Sequence changes in a minibinder against RimM

The target was ribosome maturation factor RimM from Hyphomicrobiales.

Target sequence: MGKSKDNFVRLATIAAAHGIKGDVKLVVFTADPLGLSSYGKLFDENGRSFKIDHIRKTGNAVIAHFSGIDDRSHAEALNGIALYVDRQQLPDDLEEDEFYQTDLIGLRVRDENNGHVIGKVNAVFDFGGGDILELKIEGEGLKLIPFSKAAVPEIDIGEGFISIDRVAAGLVDDDLDSGHEEEQ

Starting binder: HKSLLSLLTEEEAFEHLLNYLEAIIEDPEEFKKVKKEMKEALKKGDIQKILKIAVFYYRKFQEKNQ

Folding the sequences together gives this model.
């Protein structure tokens, strides 16, 4: 993954065969999953290229048909494959959703609800999409949150902060916000 | 290295983590136990437990492959 993948961005993972005609279910990490077909060829870790002929949503699932993958057995052989694109083929809106991990580490963490700085980004764990941030939160130690728009509604590298929604991030609320009942 | 800010639903993000862990946990029986534990945590809404399990195996995998 290291040297040969520096210019490639993971956009999806093939999760399962879908149906009997070679379709697959994708886990897609981009803001517009159906736009995945507009990037041209996608590549796996070994350099095998894939081209999407059709892509659609069915409920919460994203279903794609790859050129040349025309039966379920061939589709099942693709399970677990990560799909990458050359970074230079990415549209501008996708670049807005990508951040260098070194730029994220050390940013101030604001609570979106009250605007207070409550900590710093300590580490980033790269799951190839669905990444996880480790935050050092004052008075609470280290906490993990998903790196998602729901949990992190605002990121400003230039001003040096992220804003988090503690409820969406799955953090246990600190009793300090309701602490007047305990401090009688 | 780059991180993508995800628009995945909670269910999609959970399935992504499971797929990732299935790929990096060498022992299938260990993965079955992890999958069960993560599903139980999701039912309880214990997101911290899910993320801690994922990071534990992430760190273990990275140490073996560095």
């Amino acid at each position: 993954m290291g040297k040969s993948k520096d210019n490639f961005v993971r956009l999806a993972t093939i999760a399962a065969a879908h149906g009997i005609k070679g379709d697959v279910k994708l886990v897609v990490f981009t803001a517009d999953p159906l736009g995945l077909s507009s990037y041209g060829k996608l590549f796996d870790e070994n350099g095998r290229s894939f081209k999407i002929d059709h892509i659609r949503k069915t409920g919460n699932a994203v279903i794609a048909h790859f050129s040349g993958i025309d039966d379920r057995s061939h589709a099942e052989a693709l399970n677990g494959i990560a799909l990458y694109v050359d970074r230079q083929q990415l549209p501008d809106d996708l670049e807005e959703d990508e951040f260098y991990q070194t730029d994220l580490i050390g940013l101030r963490v604001r609570d979106e609800n009250n605007g207070h700085v409550i900590g710093k980004v300590n580490a980033v764990f790269d799951f190839g999409g669905g990444d996880i941030l480790e935050l050092k939160i004052e008075g609470e130690g280290l906490k993990l949150i998903p790196f998602s728009k729901a949990a992190v509604p605002e990121i400003d590298i230039g001003e040096g902060f992220i804003s988090i929604d503690r409820v969406a991030a799955g953090l246990v609320d600190d009793d300090l916000d309701s602490g007047h009942e305990e401090e009688q | 290295h780059k991180s993508l800010l995800s628009l995945l639903t909670e269910e999609e993000a959970f399935e992504h983590l499971l797929n990732y862990l299935e790929a990096i946990i060498e022992d299938p029986e260990e993965f079955k136990k992890v999958k069960k534990e993560m599903k139980e945590a999701l039912k309880k809404g214990d997101i911290q437990k899910i993320l801690k399990i994922a990071v534990f195996y992430y760190r273990k995998f990275q140490e073996k492959n560095q």

All structures and mutation effects were inferred from computer predictions rather than measured.

The starting binder served as the first template, the best design so far. Its first variant combined Ser6 to Tyr, Tyr20 to Phe and Ala54 to Ile. Ser6 had formed backbone hydrogen bonds with target Phe147 and Lys149, while Tyr20 and Ala54 touched target Phe127. Introducing these mutations sharply lowered predicted binding. The variant could not be placed reliably on the target, leaving the cause unresolved.

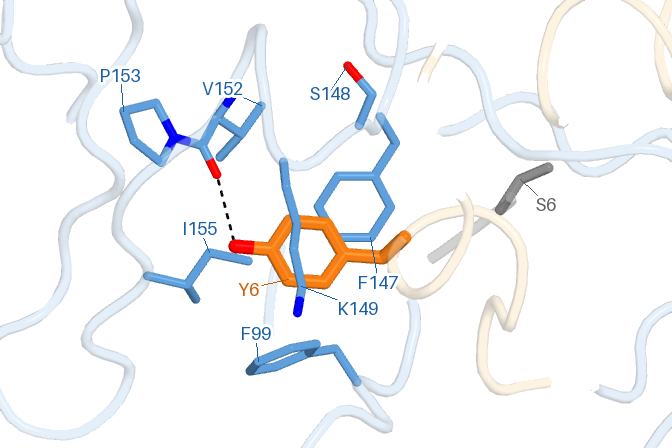
Binder Ser6 to Tyr near target Phe147, Ser148 and Lys149, with the old side chain gray, the new one orange and target residues blue. These views use one predicted model apiece and draw its polar contacts as dashes; the discussion ignores those that don't recur across predictions.

Binder Ile47, which touched target Gly170, was changed to Leu. The mutation seemed inconsequential for predicted binding. Leucine retained that contact and reached target Pro146, suggesting that either aliphatic shape fitted. The template kept Ile47.

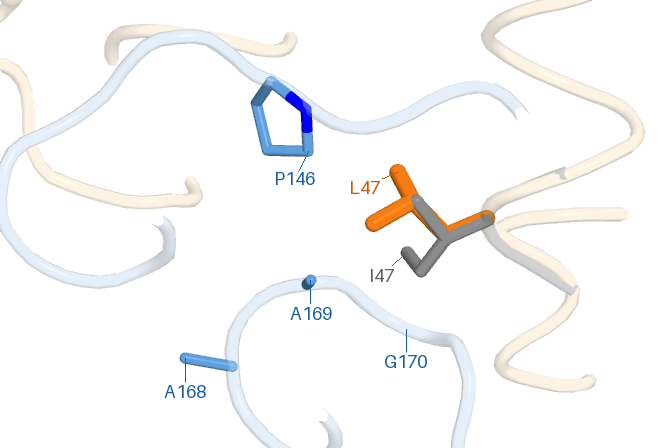
Binder Ile47 to Leu near target Pro146 and Gly170, with the old binder overlaid on the new pose.

Binder Ala54, lying against target Phe127, was next changed to Val alone. The model showed looser binding. Valine touched target Ile132 as well, but binder Lys2 lost its hydrogen bond to target Gln101. A branched side chain may have been too bulky here, and alanine stayed.

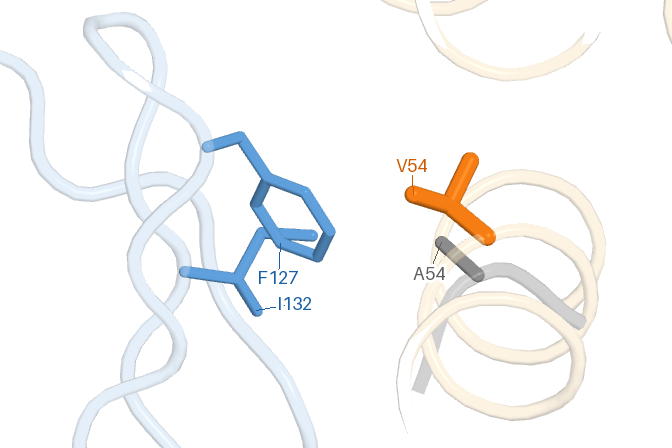
Binder Ala54 to Val beside target Phe127 and Ile132.

Another variant combined binder Glu12 to Leu, Ile47 to His and Ala54 to Ile. Glu12 had no lasting target contact, Ile47 met target Gly170, and Ala54 met target Phe127. The variant was predicted to bind far worse, and no dependable complex emerged. Both variants carrying Ile54 had now fared badly, consistent with crowding, although neither isolated that mutation.

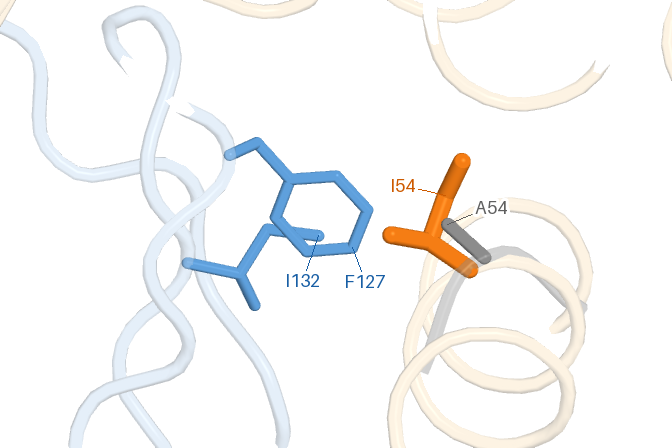
Binder Ala54 to Ile near target Phe127 and Ile132, with the variant overlaid on the earlier pose.

Binder Leu4 to Glu, Tyr20 to Val and Leu51 to Trp came together. Leu4 had touched target Asp97 and Glu98, Tyr20 target Phe127, and Leu51 target Ile132, Leu144 and Ile145. Introducing them lowered predicted binding. Glu4 put a negative charge beside target Glu98, Val20 still reached Phe127, and Trp51 exchanged target Ile145 for Pro146. Repulsion or altered hydrophobic packing could explain the loss, and the set was discarded.

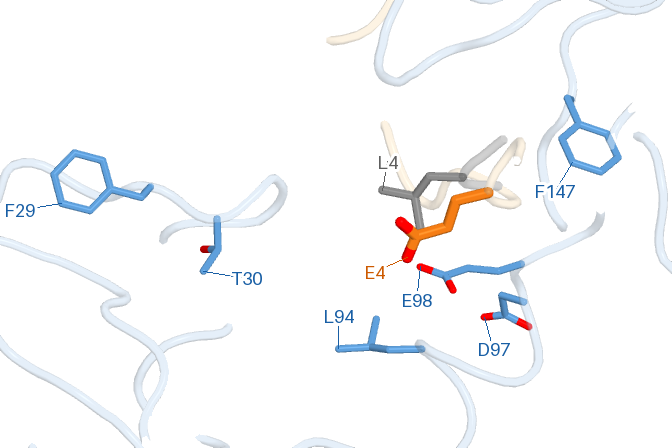
Binder Leu4 to Glu near target Asp97 and Glu98.

Binder Glu11, which had no persistent partner on the target, was shortened to Asp. This appeared to make little difference to predicted binding. Aspartate likewise found no partner, as expected for a position outside the interface, though binder Ser3 lost some contact with target Asp131. The template was unchanged.

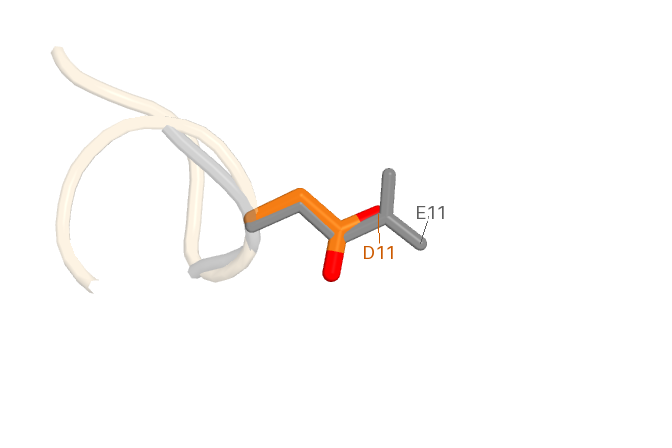
Binder Glu11 to Asp, with the old binder overlaid on the new pose and no target residue close enough to draw.

The next variant carried binder His1 to Ser, Leu4 to Lys and Ser6 to Thr. His1 had bonded through its backbone to target Gln101, Leu4 lay against target Asp97 and Glu98, and Ser6 paired with the backbone of target Phe147 and Lys149. With these mutations, the model showed tighter binding, and the variant became the template.

Lys4 formed a salt bridge with target Glu98 and touched target Leu94 and Tyr100. Thr6 met target Asp97, while Ser1 made only glancing contacts. The binder's strand also slid along by two residues, so that Ser3, Leu5 and Leu7 paired with the backbones of target Gln101, Phe99 and Asp97, respectively. Charge complementarity and the new register were both plausible contributors, but no single mutation could be credited.

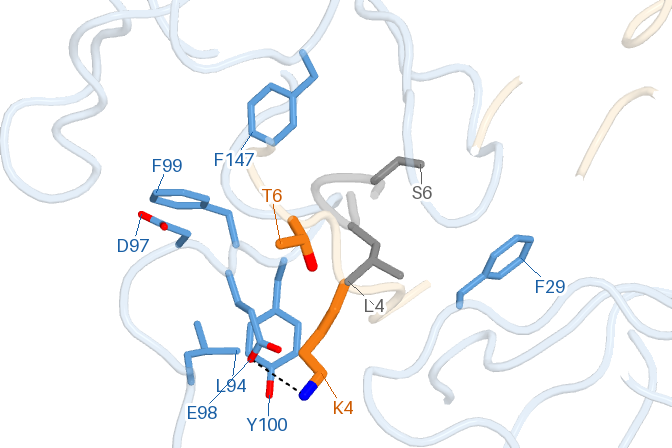
Binder Leu4 to Lys and Ser6 to Thr near target Leu94, Asp97, Glu98 and Tyr100.

In this template, binder Lys2 touched target Val9 and Tyr100 and lay near the similarly charged target Arg87. Changing it to Pro left the binder predicted to bind no differently. Proline met target Leu11, Leu90 and Tyr100, and its neighbors gained backbone bonds, while binder Tyr20 lost target Val27. These changes may have offset one another, and Lys2 was retained.

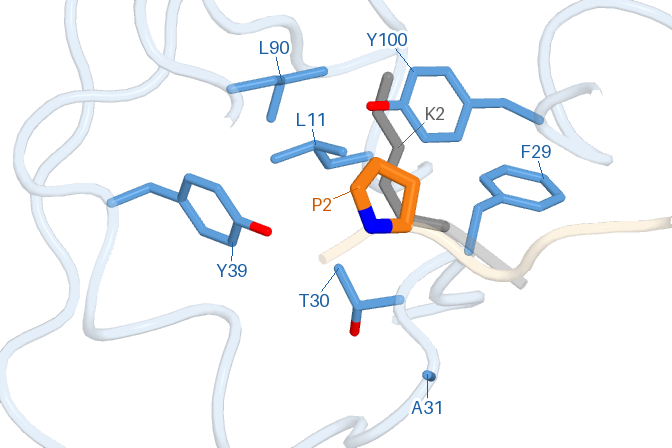
Binder Lys2 to Pro near target Leu11, Leu90 and Tyr100, with the old binder overlaid on the new pose.

Binder Lys2 to Tyr was then combined with Ser3 to Glu and Leu7 to Pro. Lys2 had touched target Val9 and Tyr100, and Ser3 bonded to target Gln101. Leu7 paired with target Asp97 and nestled among target Phe147, Ser148, Lys149 and Ile155. Introducing the set greatly reduced predicted binding. Tyr2 moved to target Tyr84 and Glu3 kept its backbone bond, but Pro7 lost both the Asp97 bond and the Ile155 contact. Proline lacks an amide hydrogen, so disrupted strand pairing was a likely contributor.

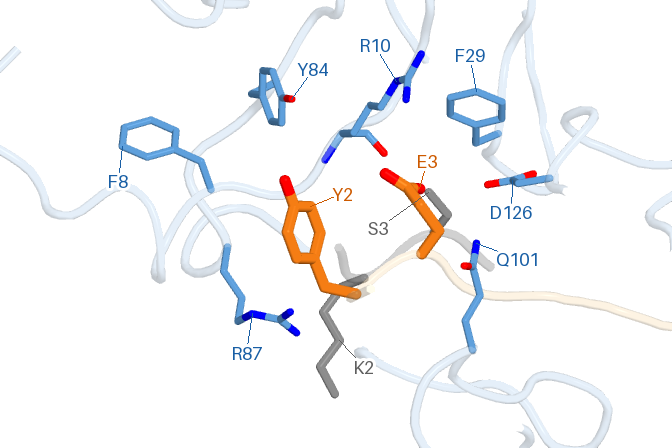
Binder Lys2 to Tyr and Ser3 to Glu near target Arg10, Tyr84 and Gln101.

Binder Gln48, which hydrogen-bonded to the backbone of target Leu144 and Ala169, was changed to Asn. This seemed unfavorable to predicted binding. Asparagine lost both bonds and only grazed the target. It carries the same amide on a side chain one carbon shorter, so reach was probably what mattered, and glutamine stayed.

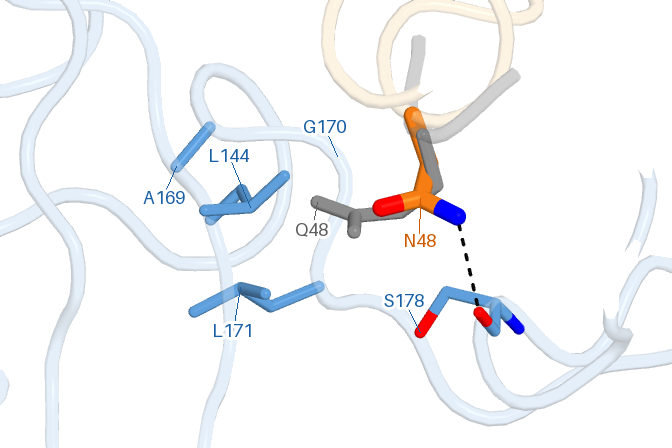
Binder Gln48 to Asn near target Leu144, Ala169 and Gly170.

The following variant combined binder Leu5 to Phe, Ala13 to Gln and Leu51 to Arg. Leu5 had paired with target Phe99 and touched target Gln101, Val124, Asp131 and Phe147. Ala13 brushed target Gly130, and Leu51 rested on target Ile132, Leu144, Ile145 and Pro146. The prediction was looser binding. Gln13 and Arg51 gained hydrogen bonds to the target backbone, but Arg51 lost target Ile145. The strand slipped back to its earlier register, with Phe5 near target Ile155 and the salt bridge of binder Lys4 gone. The slippage, or a charge on a hydrophobic patch, may have outweighed the new bonds.

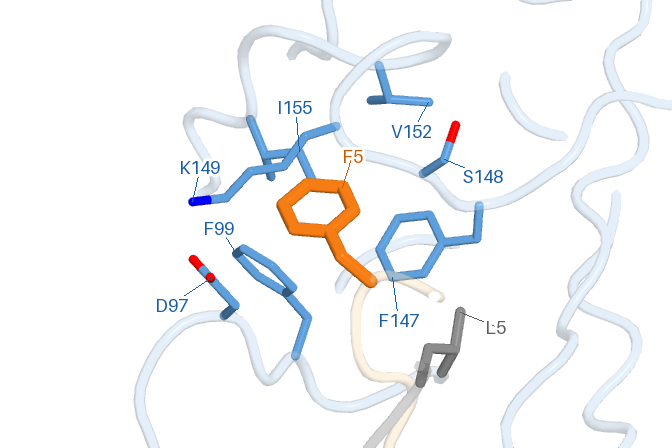
Binder Leu5 to Phe near target Asp97, Phe147 and Ile155, with the old binder overlaid on the new pose.

Binder Lys2 to Glu, Leu5 to Arg and Tyr20 to Arg were introduced together. Lys2 had touched target Val9 and Tyr100, Leu5 target Val124 and Phe147 among others, and Tyr20 target Val27 and Phe127. This variant was predicted to bind worse. Arg5 formed salt bridges with target Asp126 and Asp131 but left Val124, Arg20 kept only Phe127, and Glu2 scarcely reached Tyr100. The new ion pairs apparently did not repay the lost nonpolar contacts.

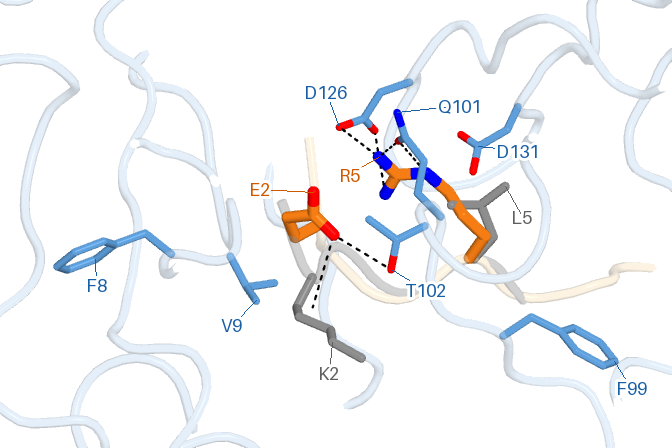
Binder Leu5 to Arg and Lys2 to Glu near target Gln101, Thr102, Asp126 and Asp131.

Next came binder Lys2 to Gln, Ala13 to Gln and Arg59 to Lys. Lys2 had met target Val9 and Tyr100, Ala13 skimmed target Gly130, and Arg59 lay on target Phe125 while forming a salt bridge with target Glu134. Introducing these mutations weakened predicted binding. Gln2 made little contact, and Gln13 bonded to the backbone of target Gly130 and Asp131. Lys59 lost the salt bridge, and binder Glu10 its hydrogen bond to target Ser148. Either loss could have contributed, and the template stood.

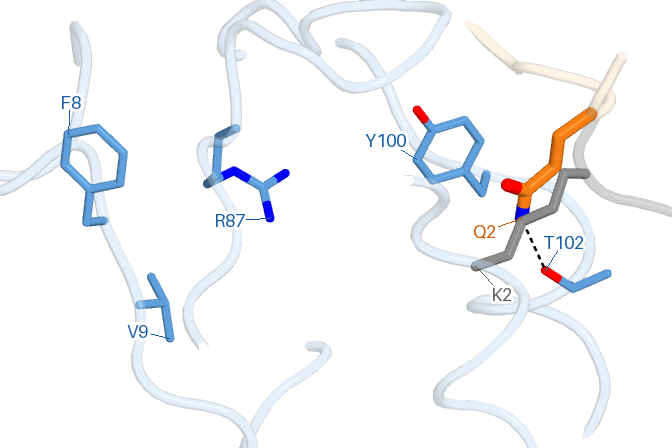
Binder Lys2 to Gln near target Val9, Tyr100 and Thr102.

Binder Ser3 to His, Lys4 to Met and Leu17 to Ala formed another variant. Ser3 had bonded to target Gln101, Lys4 to target Glu98, and Leu17 leaned on target Phe127. The combination appeared unfavorable to predicted binding. His3 added hydrogen bonds to target Tyr84 and Asp126, but neutral Met4 could not keep the salt bridge, and Ala17 no longer reached Phe127. These losses probably outweighed the gains.

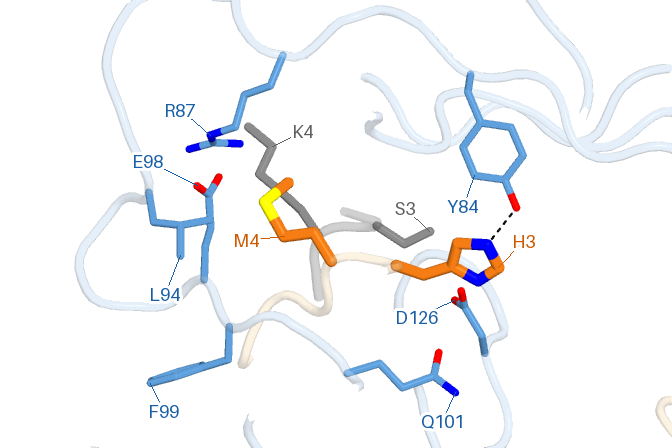
Binder Ser3 to His and Lys4 to Met near target Tyr84, Glu98 and Asp126.

Binder His16, which hydrogen-bonded to the backbone of target Gly128 and touched target Gly129, was changed to Gly. The model showed tighter binding, and this variant became the template. Gly16 had only faint contact with target Phe127, Gly129 and Gly130, so new contacts did not explain the gain. Removing the side chain may have let the binder's helix settle against this glycine-rich loop.

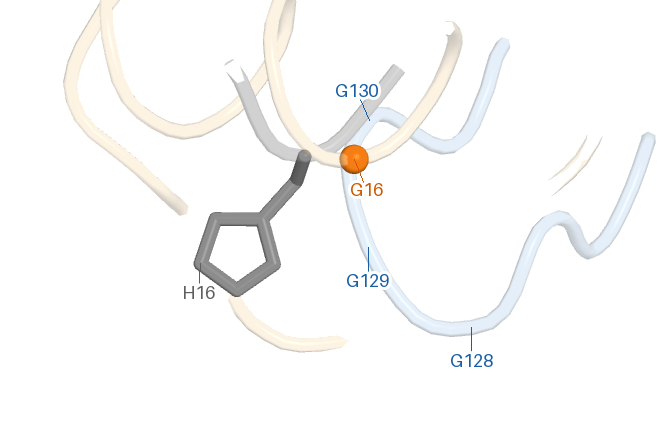
Binder His16 to Gly beside target Gly128, Gly129 and Gly130.

That template received binder Lys2 to Glu, Glu10 to Arg and Leu17 to Phe. Lys2 had touched target Tyr100, Glu10 hydrogen-bonded to target Ser148 and the Ala150 backbone, and Leu17 met target Phe127 and Gly130. The variant was predicted to bind much worse. Glu2 bonded to target Thr102 and Phe17 extended to target Asp131 and Ile132, while Arg10 lost the glutamate's hydrogen bonds. That loss, or crowding by phenylalanine, may have been responsible.

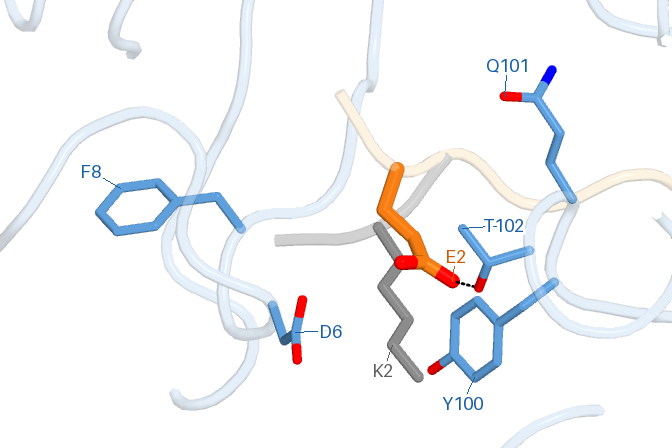
Binder Lys2 to Glu near target Tyr100 and Thr102, with the old binder overlaid on the new pose.

The best design therefore carried His1 to Ser, Leu4 to Lys, Ser6 to Thr and His16 to Gly. Its predicted binding was far better than that of the starting binder, and its interface was modelled with confidence.

Final binder: SKSKLTLLTEEEAFEGLLNYLEAIIEDPEEFKKVKKEMKEALKKGDIQKILKIAVFYYRKFQEKNQ

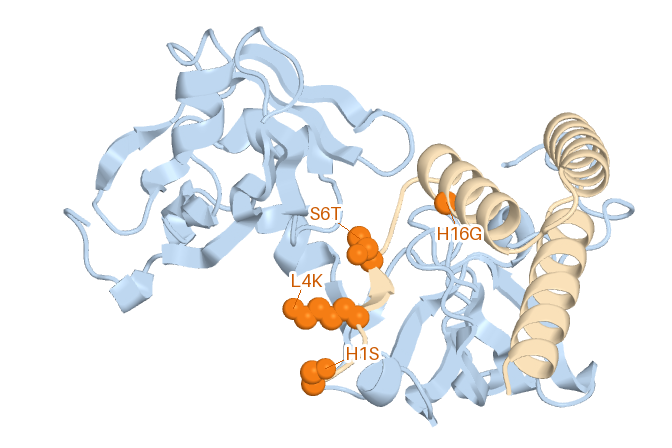
The final complex, with the target pale blue, the binder pale orange and side chains that differ from the start as orange spheres.

Overall, the predictions favored a binder strand paired with target Asp97, Phe99 and Gln101, with leucines at binder positions 5 and 7 beside target Phe147 and a lysine at position 4 facing target Glu98. Binder Leu17, Tyr20, Ala54 and Tyr58 surrounded target Phe127, while Leu51 and Val55 covered target Ile132 and Leu144. Small residues were preferred at binder positions 16 and 54. Around this nonpolar center, the favored design placed binder Glu10 by target Ser148, Gln48 by the backbone of target Leu144 and Ala169, and Arg59 by target Glu134.

Single mutations argued against enlarging binder Ala54 or shortening Gln48. Combined mutations argued, less directly, against an acid at binder position 4, proline at 7, and arginine at 5, 10, 20 or 51. Extra hydrogen bonds or salt bridges did not improve predicted binding in variants that gave up these established contacts.